How do you hold on to a surface that is greasy in some places, charged in others, and bordered by a strand whose backbone offers hydrogen bonds? That is the problem posed by this site on an antibiotic biosynthesis monooxygenase from Actinomycetes, and we will look at it through variants of a 76-residue minibinder. All the structures and effects on binding come from a computer model, and none from an experiment.

Here is the target: MINVTATFSVREGQNEAFEQAVAAARPHMLADEGCLRYDLQRVGRSTSDYVLLETYDSAEAIRRHGELEAFAALNREVEDLLAAEPVITVLKPVGEQVS

And here is the starting binder: GLSMKEKKYRVFATAVDKDGNTISVDAIIYSTDPPYVLAFEAMEADDSPMNVELKKLGLDKEDWDIEIFTIYEIKD

Predicted complex (target, then binder):
Amino acid sequence: MINVTATFSVREGQNEAFEQAVAAARPHMLADEGCLRYDLQRVGRSTSDYVLLETYDSAEAIRRHGELEAFAALNREVEDLLAAEPVITVLKPVGEQVS
Amino acid sequence: GLSMKEKKYRVFATAVDKDGNTISVDAIIYSTDPPYVLAFEAMEADDSPMNVELKKLGLDKEDWDIEIFTIYEIKD
Repeated sequence: MINVTATFSVREGQNEAFEQAVAAARPHMLADEGCLRYDLQRVGRSTSDYVLLETYDSAEAIRRHGELEAFAALNREVEDLLAAEPVITVLKPVGEQVS
Repeated sequence: GLSMKEKKYRVFATAVDKDGNTISVDAIIYSTDPPYVLAFEAMEADDSPMNVELKKLGLDKEDWDIEIFTIYEIKD
């Protein structure tokens, strides 16, 4: 199991549009067998900051995610809603339960 | 220069061995690939910034596991 966070900064006034775009894309992302989690989170009381929680069964599943048409479509839909480029962080659990 | 349409990325990674020792890299790379493809390559490719650093230190990449890896585009 490999966890990924994608951190977003959303332009003022664009929160609802951003949230709706991610929600619409989510079932298409999860349709890929290796994509196990795709859950948008708001950062505390922030009005601009989000973390998308993602889980993949393999590094190859991460590659497939980046190549999905649904991912490209989401990027096109949100590019004007974002105040900054997303930050991608890859995380592995530590210990014998780690994939 | 945008003839190659390369983008500039900052890559930060930390690796840990079985004894809890850590190695960190903070590197600038240029690539035409999308960030999720670069994330995959950072974990798998022999020429990733972390694997280059491990080789430079005379260490075997099979003894190290990437604990944290971060990538984002830098716009000048």

From the binder's first helix, Y36 reaches in among the target's V4, I62, H65, G66, F71 and I88 and hydrogen bonds to E54, while binder residues F40, M43 and E44 gather around the target's A59. The binder's third strand pairs with a target strand, backbone to backbone, at I88 and V90. Just beyond it, binder K75 forms a salt bridge with target E85. Each mutant is made from the running best and compared with it, beginning with this design.

We start with P34N, in the loop leading into the binder's helix, where the proline has no lasting contact with the target. Computed binding goes up sharply. The asparagine hydrogen bonds to the backbone of target G66 and rests against G66 and F71. Nearby, binder P35 and V37 gain contacts, although M43 leaves target V90. The likely advantage is an amide that can donate a hydrogen bond, which proline cannot do. P34N is carried forward.

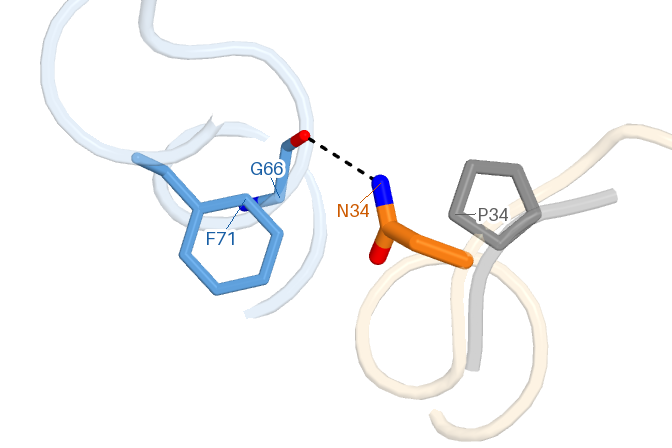
P34N beside target G66 and F71, with the old side chain in gray, the new one in orange and the target's residues in blue. Only one of the repeated predictions is pictured each time, with dashes for its possible hydrogen bonds; the text counts only contacts that most of the models share.

Y72F+E73K takes us to the binder's strand, where Y72 lies against target V87 and E73 sits close to another acid, target E85. Predicted binding is essentially unchanged, and the running best stands. Both new side chains keep the same neighbors, but binder K75 loses its salt bridge to E85. Relief of a repulsion may be offset by the loss of an attraction.

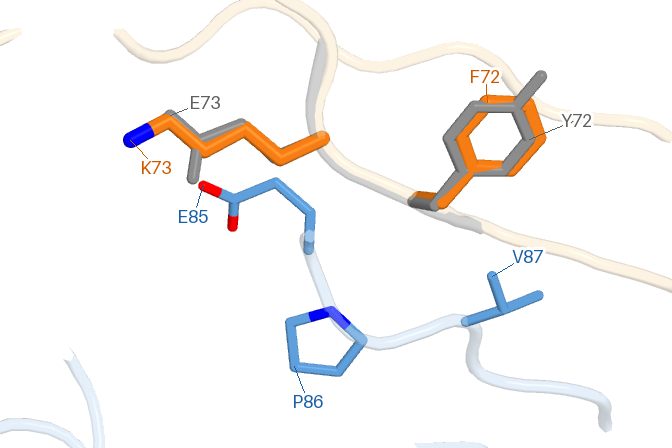
Y72F+E73K with target E85, P86 and V87.

On the same strand, consider F69W+T70V. F69 meets target V90 with both backbone and side chain, and T70 hydrogen bonds to target T89. Predicted affinity is lower. Tryptophan keeps the backbone bond but gives up the packing against V90, and valine, having no hydroxyl, only grazes the target strand. Either loss could be responsible.

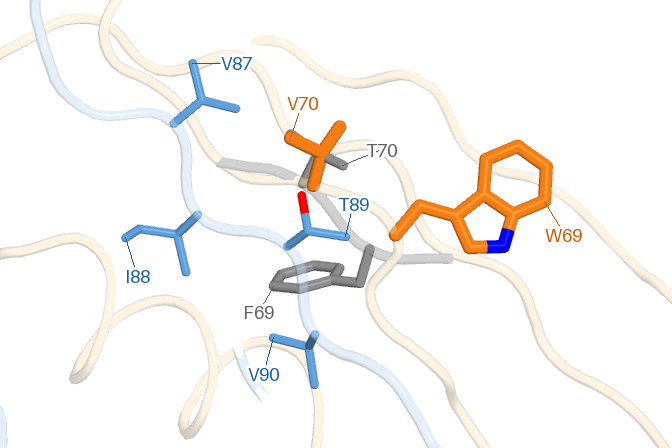
F69W+T70V opposite the target strand from V87 to V90.

Back on the helix, F40A removes a ring that covers target A59, E60 and R63. Computed binding holds about level, and we keep the phenylalanine. Alanine touches only R63, and binder N34 loses its packing on target G66, but binder E41 and E44 both form salt bridges with R63. These charge pairs may make up for the missing ring.

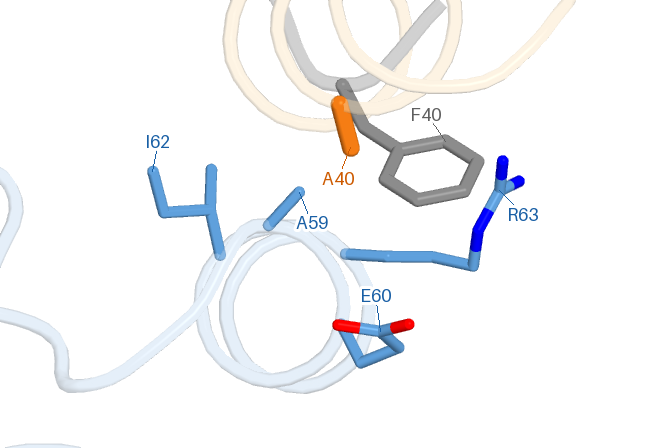
F40A facing target A59, E60, I62 and R63.

What about F40Y, which adds a hydroxyl to that same ring over target A59, E60 and R63? Predicted affinity is about the same, so the running best stays. Tyrosine makes the contacts that phenylalanine does, which suggests that the hydroxyl finds nothing useful to do.

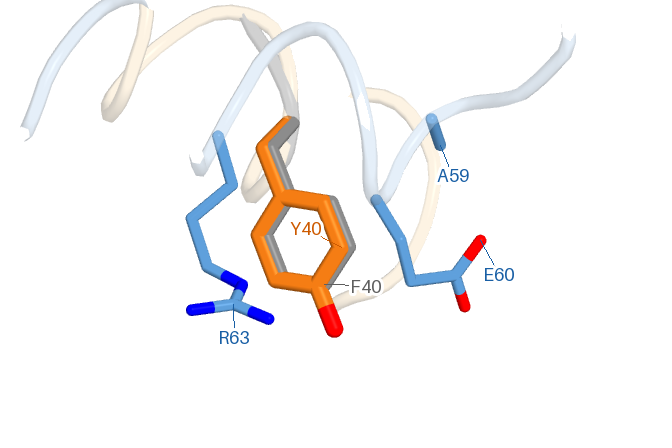
F40Y against target A59, E60 and R63.

P35L+V37E alters the beginning of the helix, where P35 touches target I88 and V37 touches target G66. Predicted binding is improved, and both substitutions join the running best. Leucine spans target P86 and I88, while glutamate gives up G66 and sits near the like charge of the target's E67. Binder Y36 also picks up target Y56, and binder M43 picks up target I62. Broader nonpolar packing is a plausible explanation, but we cannot credit either substitution alone.

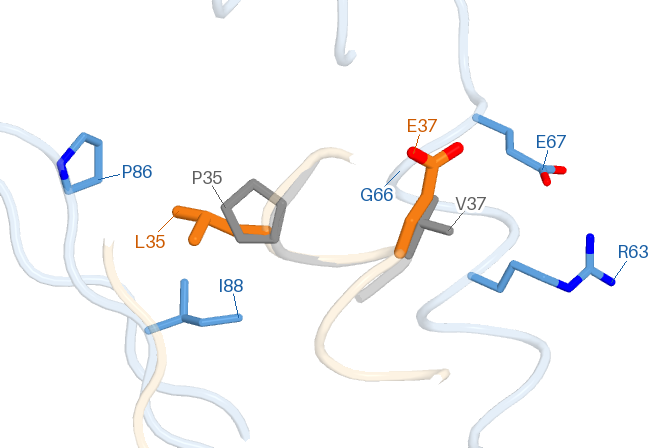
P35L+V37E with target R63, G66, E67, P86 and I88.

Between those positions we have Y36V. In the running best, this tyrosine hydrogen bonds to target E54 and is surrounded by Y56, I62, H65, F71 and I88. Computed binding goes down steeply. The model no longer places the binder with any certainty, so there are no new contacts to trust. Presumably valine is too short to fill the pocket, and it has nothing to offer E54.

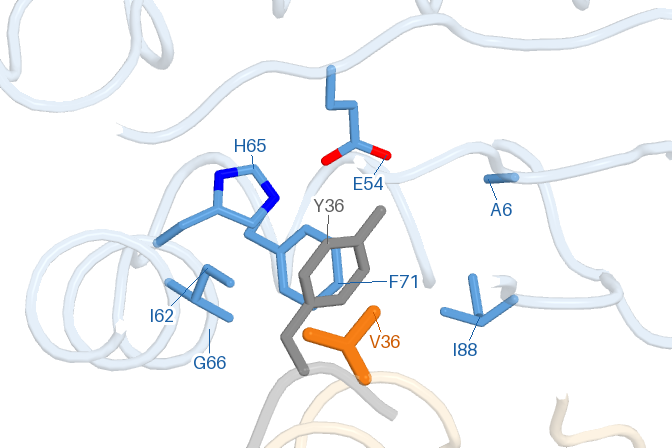
Y36V among target E54, I62, H65, F71 and I88.

E44R reverses a charge farther along the helix, where the glutamate leans on target A59. There is no real change in predicted affinity, and the substitution is left behind. Arginine keeps A59 and adds a salt bridge to target E60, while binder Y36 loses touch with target Y56. The new charge pair may be worth little more than the interactions with water that it replaces.

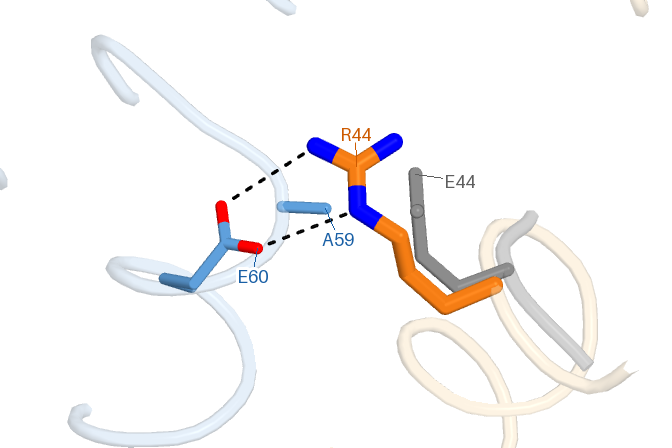
E44R next to target A59 and E60.

Y36L+E67W changes helix and strand together. Y36 fills its pocket and bonds to target E54, whereas the binder's E67 only brushes target V90 and K92. Predicted binding is greatly reduced. Leucine touches target I62, H65, G66 and F71 but misses E54, Y56 and I88. Binder N34 also loses its hydrogen bond, and L35 its contact with target P86. Tryptophan makes a backbone bond to target K92 and lies against K92 and V94. I suspect the losses around the pocket, though this pair cannot separate the effects.

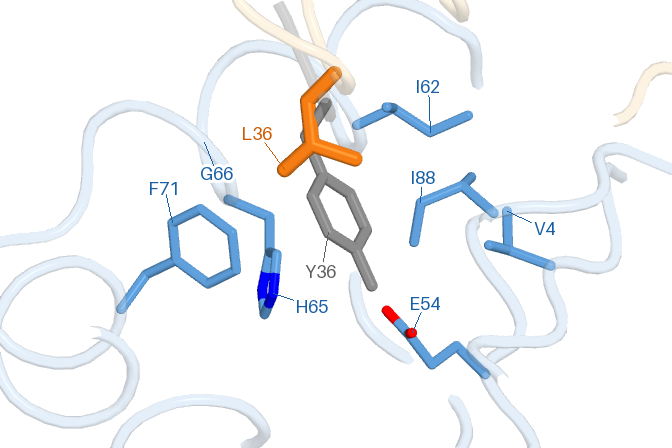
The Y36L substitution of this mutant, with target E54, I62, H65, G66, F71 and I88.

Now take F69I, at the strand position whose ring and backbone both meet target V90. Predicted affinity is higher, making this the running best. Isoleucine keeps both interactions, and the only other change is that binder Y36 parts from target Y56, so the contacts do not explain the gain. One possibility is that a beta-branched residue steadies the strand.

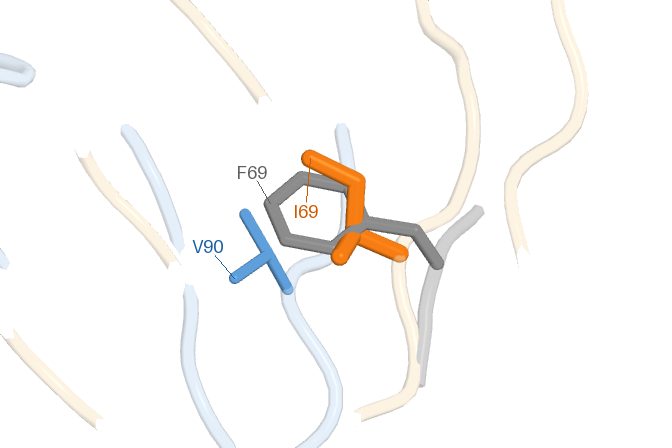
F69I alongside target V90.

In A39F+E73K, the helix alanine has only glancing contact with target I62, I88 and V90, and the strand glutamate lies beside target E85. Computed binding goes down a long way. Phenylalanine reaches I62 and V90, and lysine stays against E85, but binder M43 loses target A59 and I62, and binder I69 no longer packs against V90. The ring may be crowding out its neighbors, although it is not tested alone.

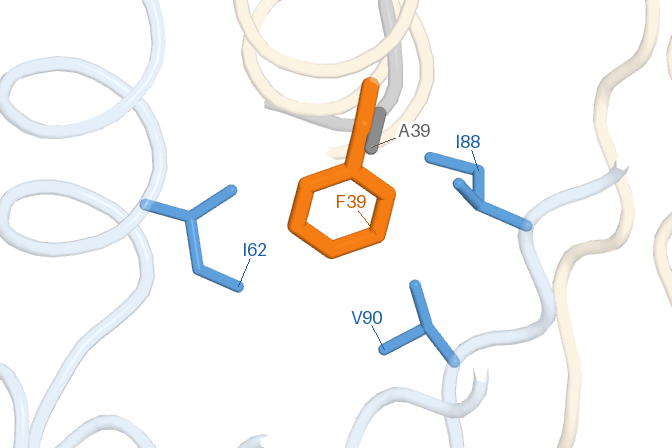
The A39F substitution with target I62, I88 and V90.

Next comes Y36L by itself, replacing the tyrosine that bonds to target E54 and touches I62, H65, F71 and I88. Predicted binding is reduced. Leucine stays against the helical wall of the pocket but reaches neither E54 nor I88, and binder T70 loses its hydrogen bond to target T89. Being nonpolar, it seems, does not replace tyrosine's reach and polar tip.

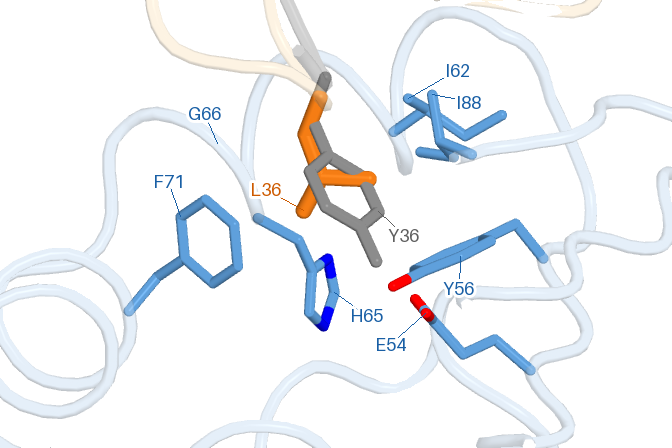
Y36L amid target E54, Y56, I62, H65, F71 and I88.

Y36N+K75Y puts an amide in place of that tyrosine bonded to target E54, and a ring in place of the lysine paired with target E85. This mutant has lower predicted affinity. Asparagine bonds to the backbone of target I62 and touches G66 and F71, leaving E54, H65 and I88 behind. Y75 scarcely meets E85, while binder K7 and E37 form salt bridges with target E85 and R63, respectively. An underfilled pocket would fit the other substitutions at position 36, but K75Y may contribute.

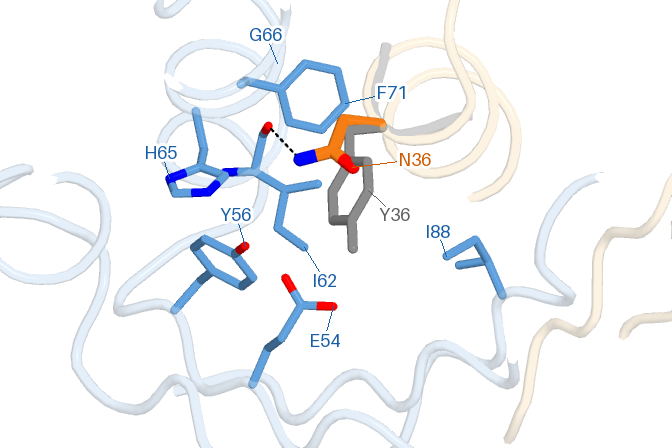
The Y36N substitution with target E54, I62, H65, G66, F71 and I88.

Then there is E67Q+K75G. In the current running best, binder E67 makes a backbone hydrogen bond with target K92, and K75 pairs with target E85. Computed binding goes down. Glutamine makes only faint contact with the target strand, and glycine makes none that persists. Both ends of the binder's strand probably loosen, and we cannot tell which matters more.

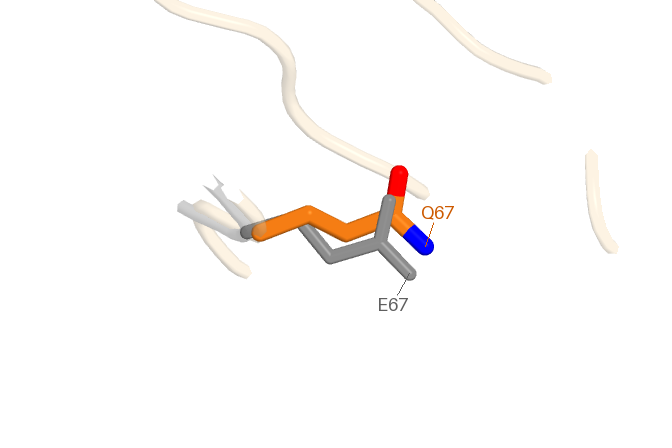
The binder's E67Q substitution, with no target residue near enough to be drawn.

E73H replaces the acid that rests against target E85 with an imidazole. Here predicted affinity is lower. Histidine hydrogen bonds to E85, while binder K75 loses its salt bridge there. That bridge also disappears in Y72F+E73K without a net cost, so the contacts leave this result unexplained.

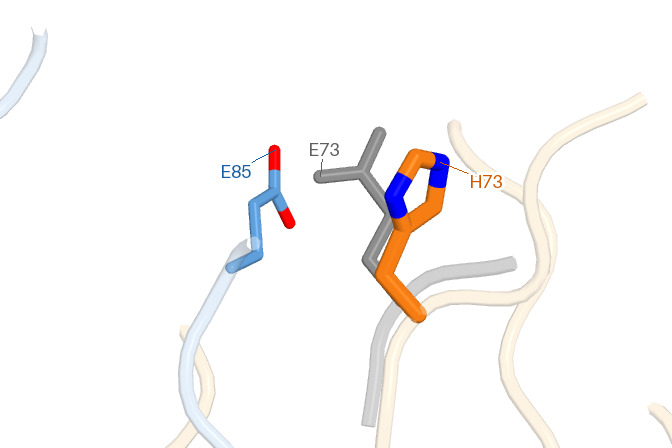
E73H beside target E85.

E73K, on its own, gives that same neighbor of target E85 a positive charge. Predicted binding is about unchanged, and the running best stays. The lysine touches E85 without forming a salt bridge, and binder K75 lets go of E85 altogether. As before, removing a repulsion and losing an attraction may roughly cancel.

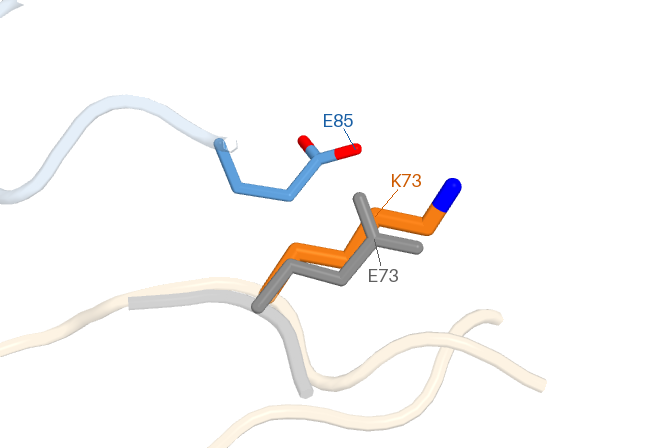
E73K beside target E85.

With E67H we return to the binder glutamate whose backbone bonds to target K92. Predicted binding is reduced. Histidine rests against K92, but the backbone bond is gone, as it is with glutamine. Perhaps a negative charge near that lysine helps settle this end of the strand, though the tryptophan mutant shows that the bond can form without one.

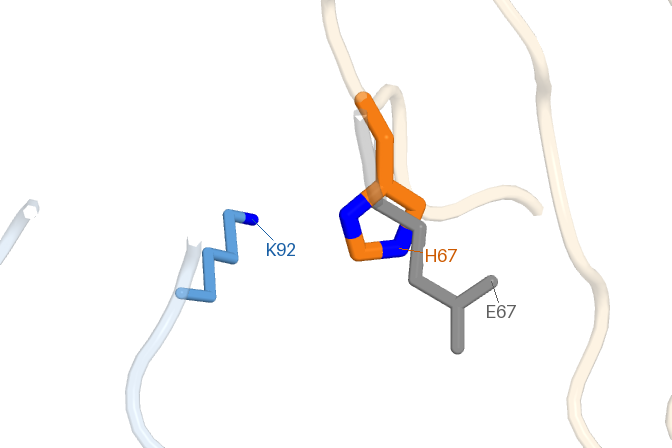
The binder's E67H substitution next to target K92.

The best design overall therefore carries P34N+P35L+V37E+F69I. Its predicted affinity is far higher than that of the start, and its interface is modelled with confidence.

Its sequence is: GLSMKEKKYRVFATAVDKDGNTISVDAIIYSTDNLYELAFEAMEADDSPMNVELKKLGLDKEDWDIEIITIYEIKD

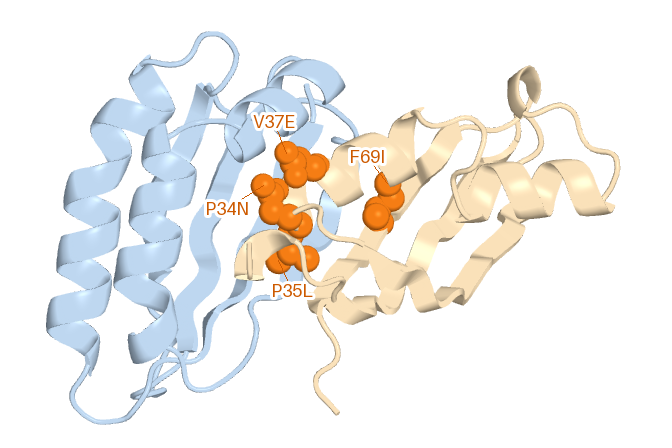
The whole final complex, with the target in pale blue, the binder in pale orange and the side chains that differ from the start as orange spheres.

So what does this target want from a binder? Above all, the predictions favor tyrosine at binder position 36, filling the pocket and reaching target E54; every mutant with a smaller residue there fares worse. Beside it, they favor asparagine at 34 to bond with the backbone of target G66, and leucine at 35 together with glutamate at 37, a pair tested only jointly. Along the binder's strand, they favor intact backbone pairing, isoleucine at 69 and glutamate at 67, with less direct support for threonine at 70 and lysine at 75.

Binder positions 40 and 44 tolerate the substitutions tried, and 73 accepts lysine as well as glutamate. Avoid histidine at 67 or 73, and be wary of a large ring at 39 or tryptophan at 69, each seen only alongside another substitution. And do not count on matching the target's acids with positive charges, because opposite E60 and E85 that brings no gain in predicted binding.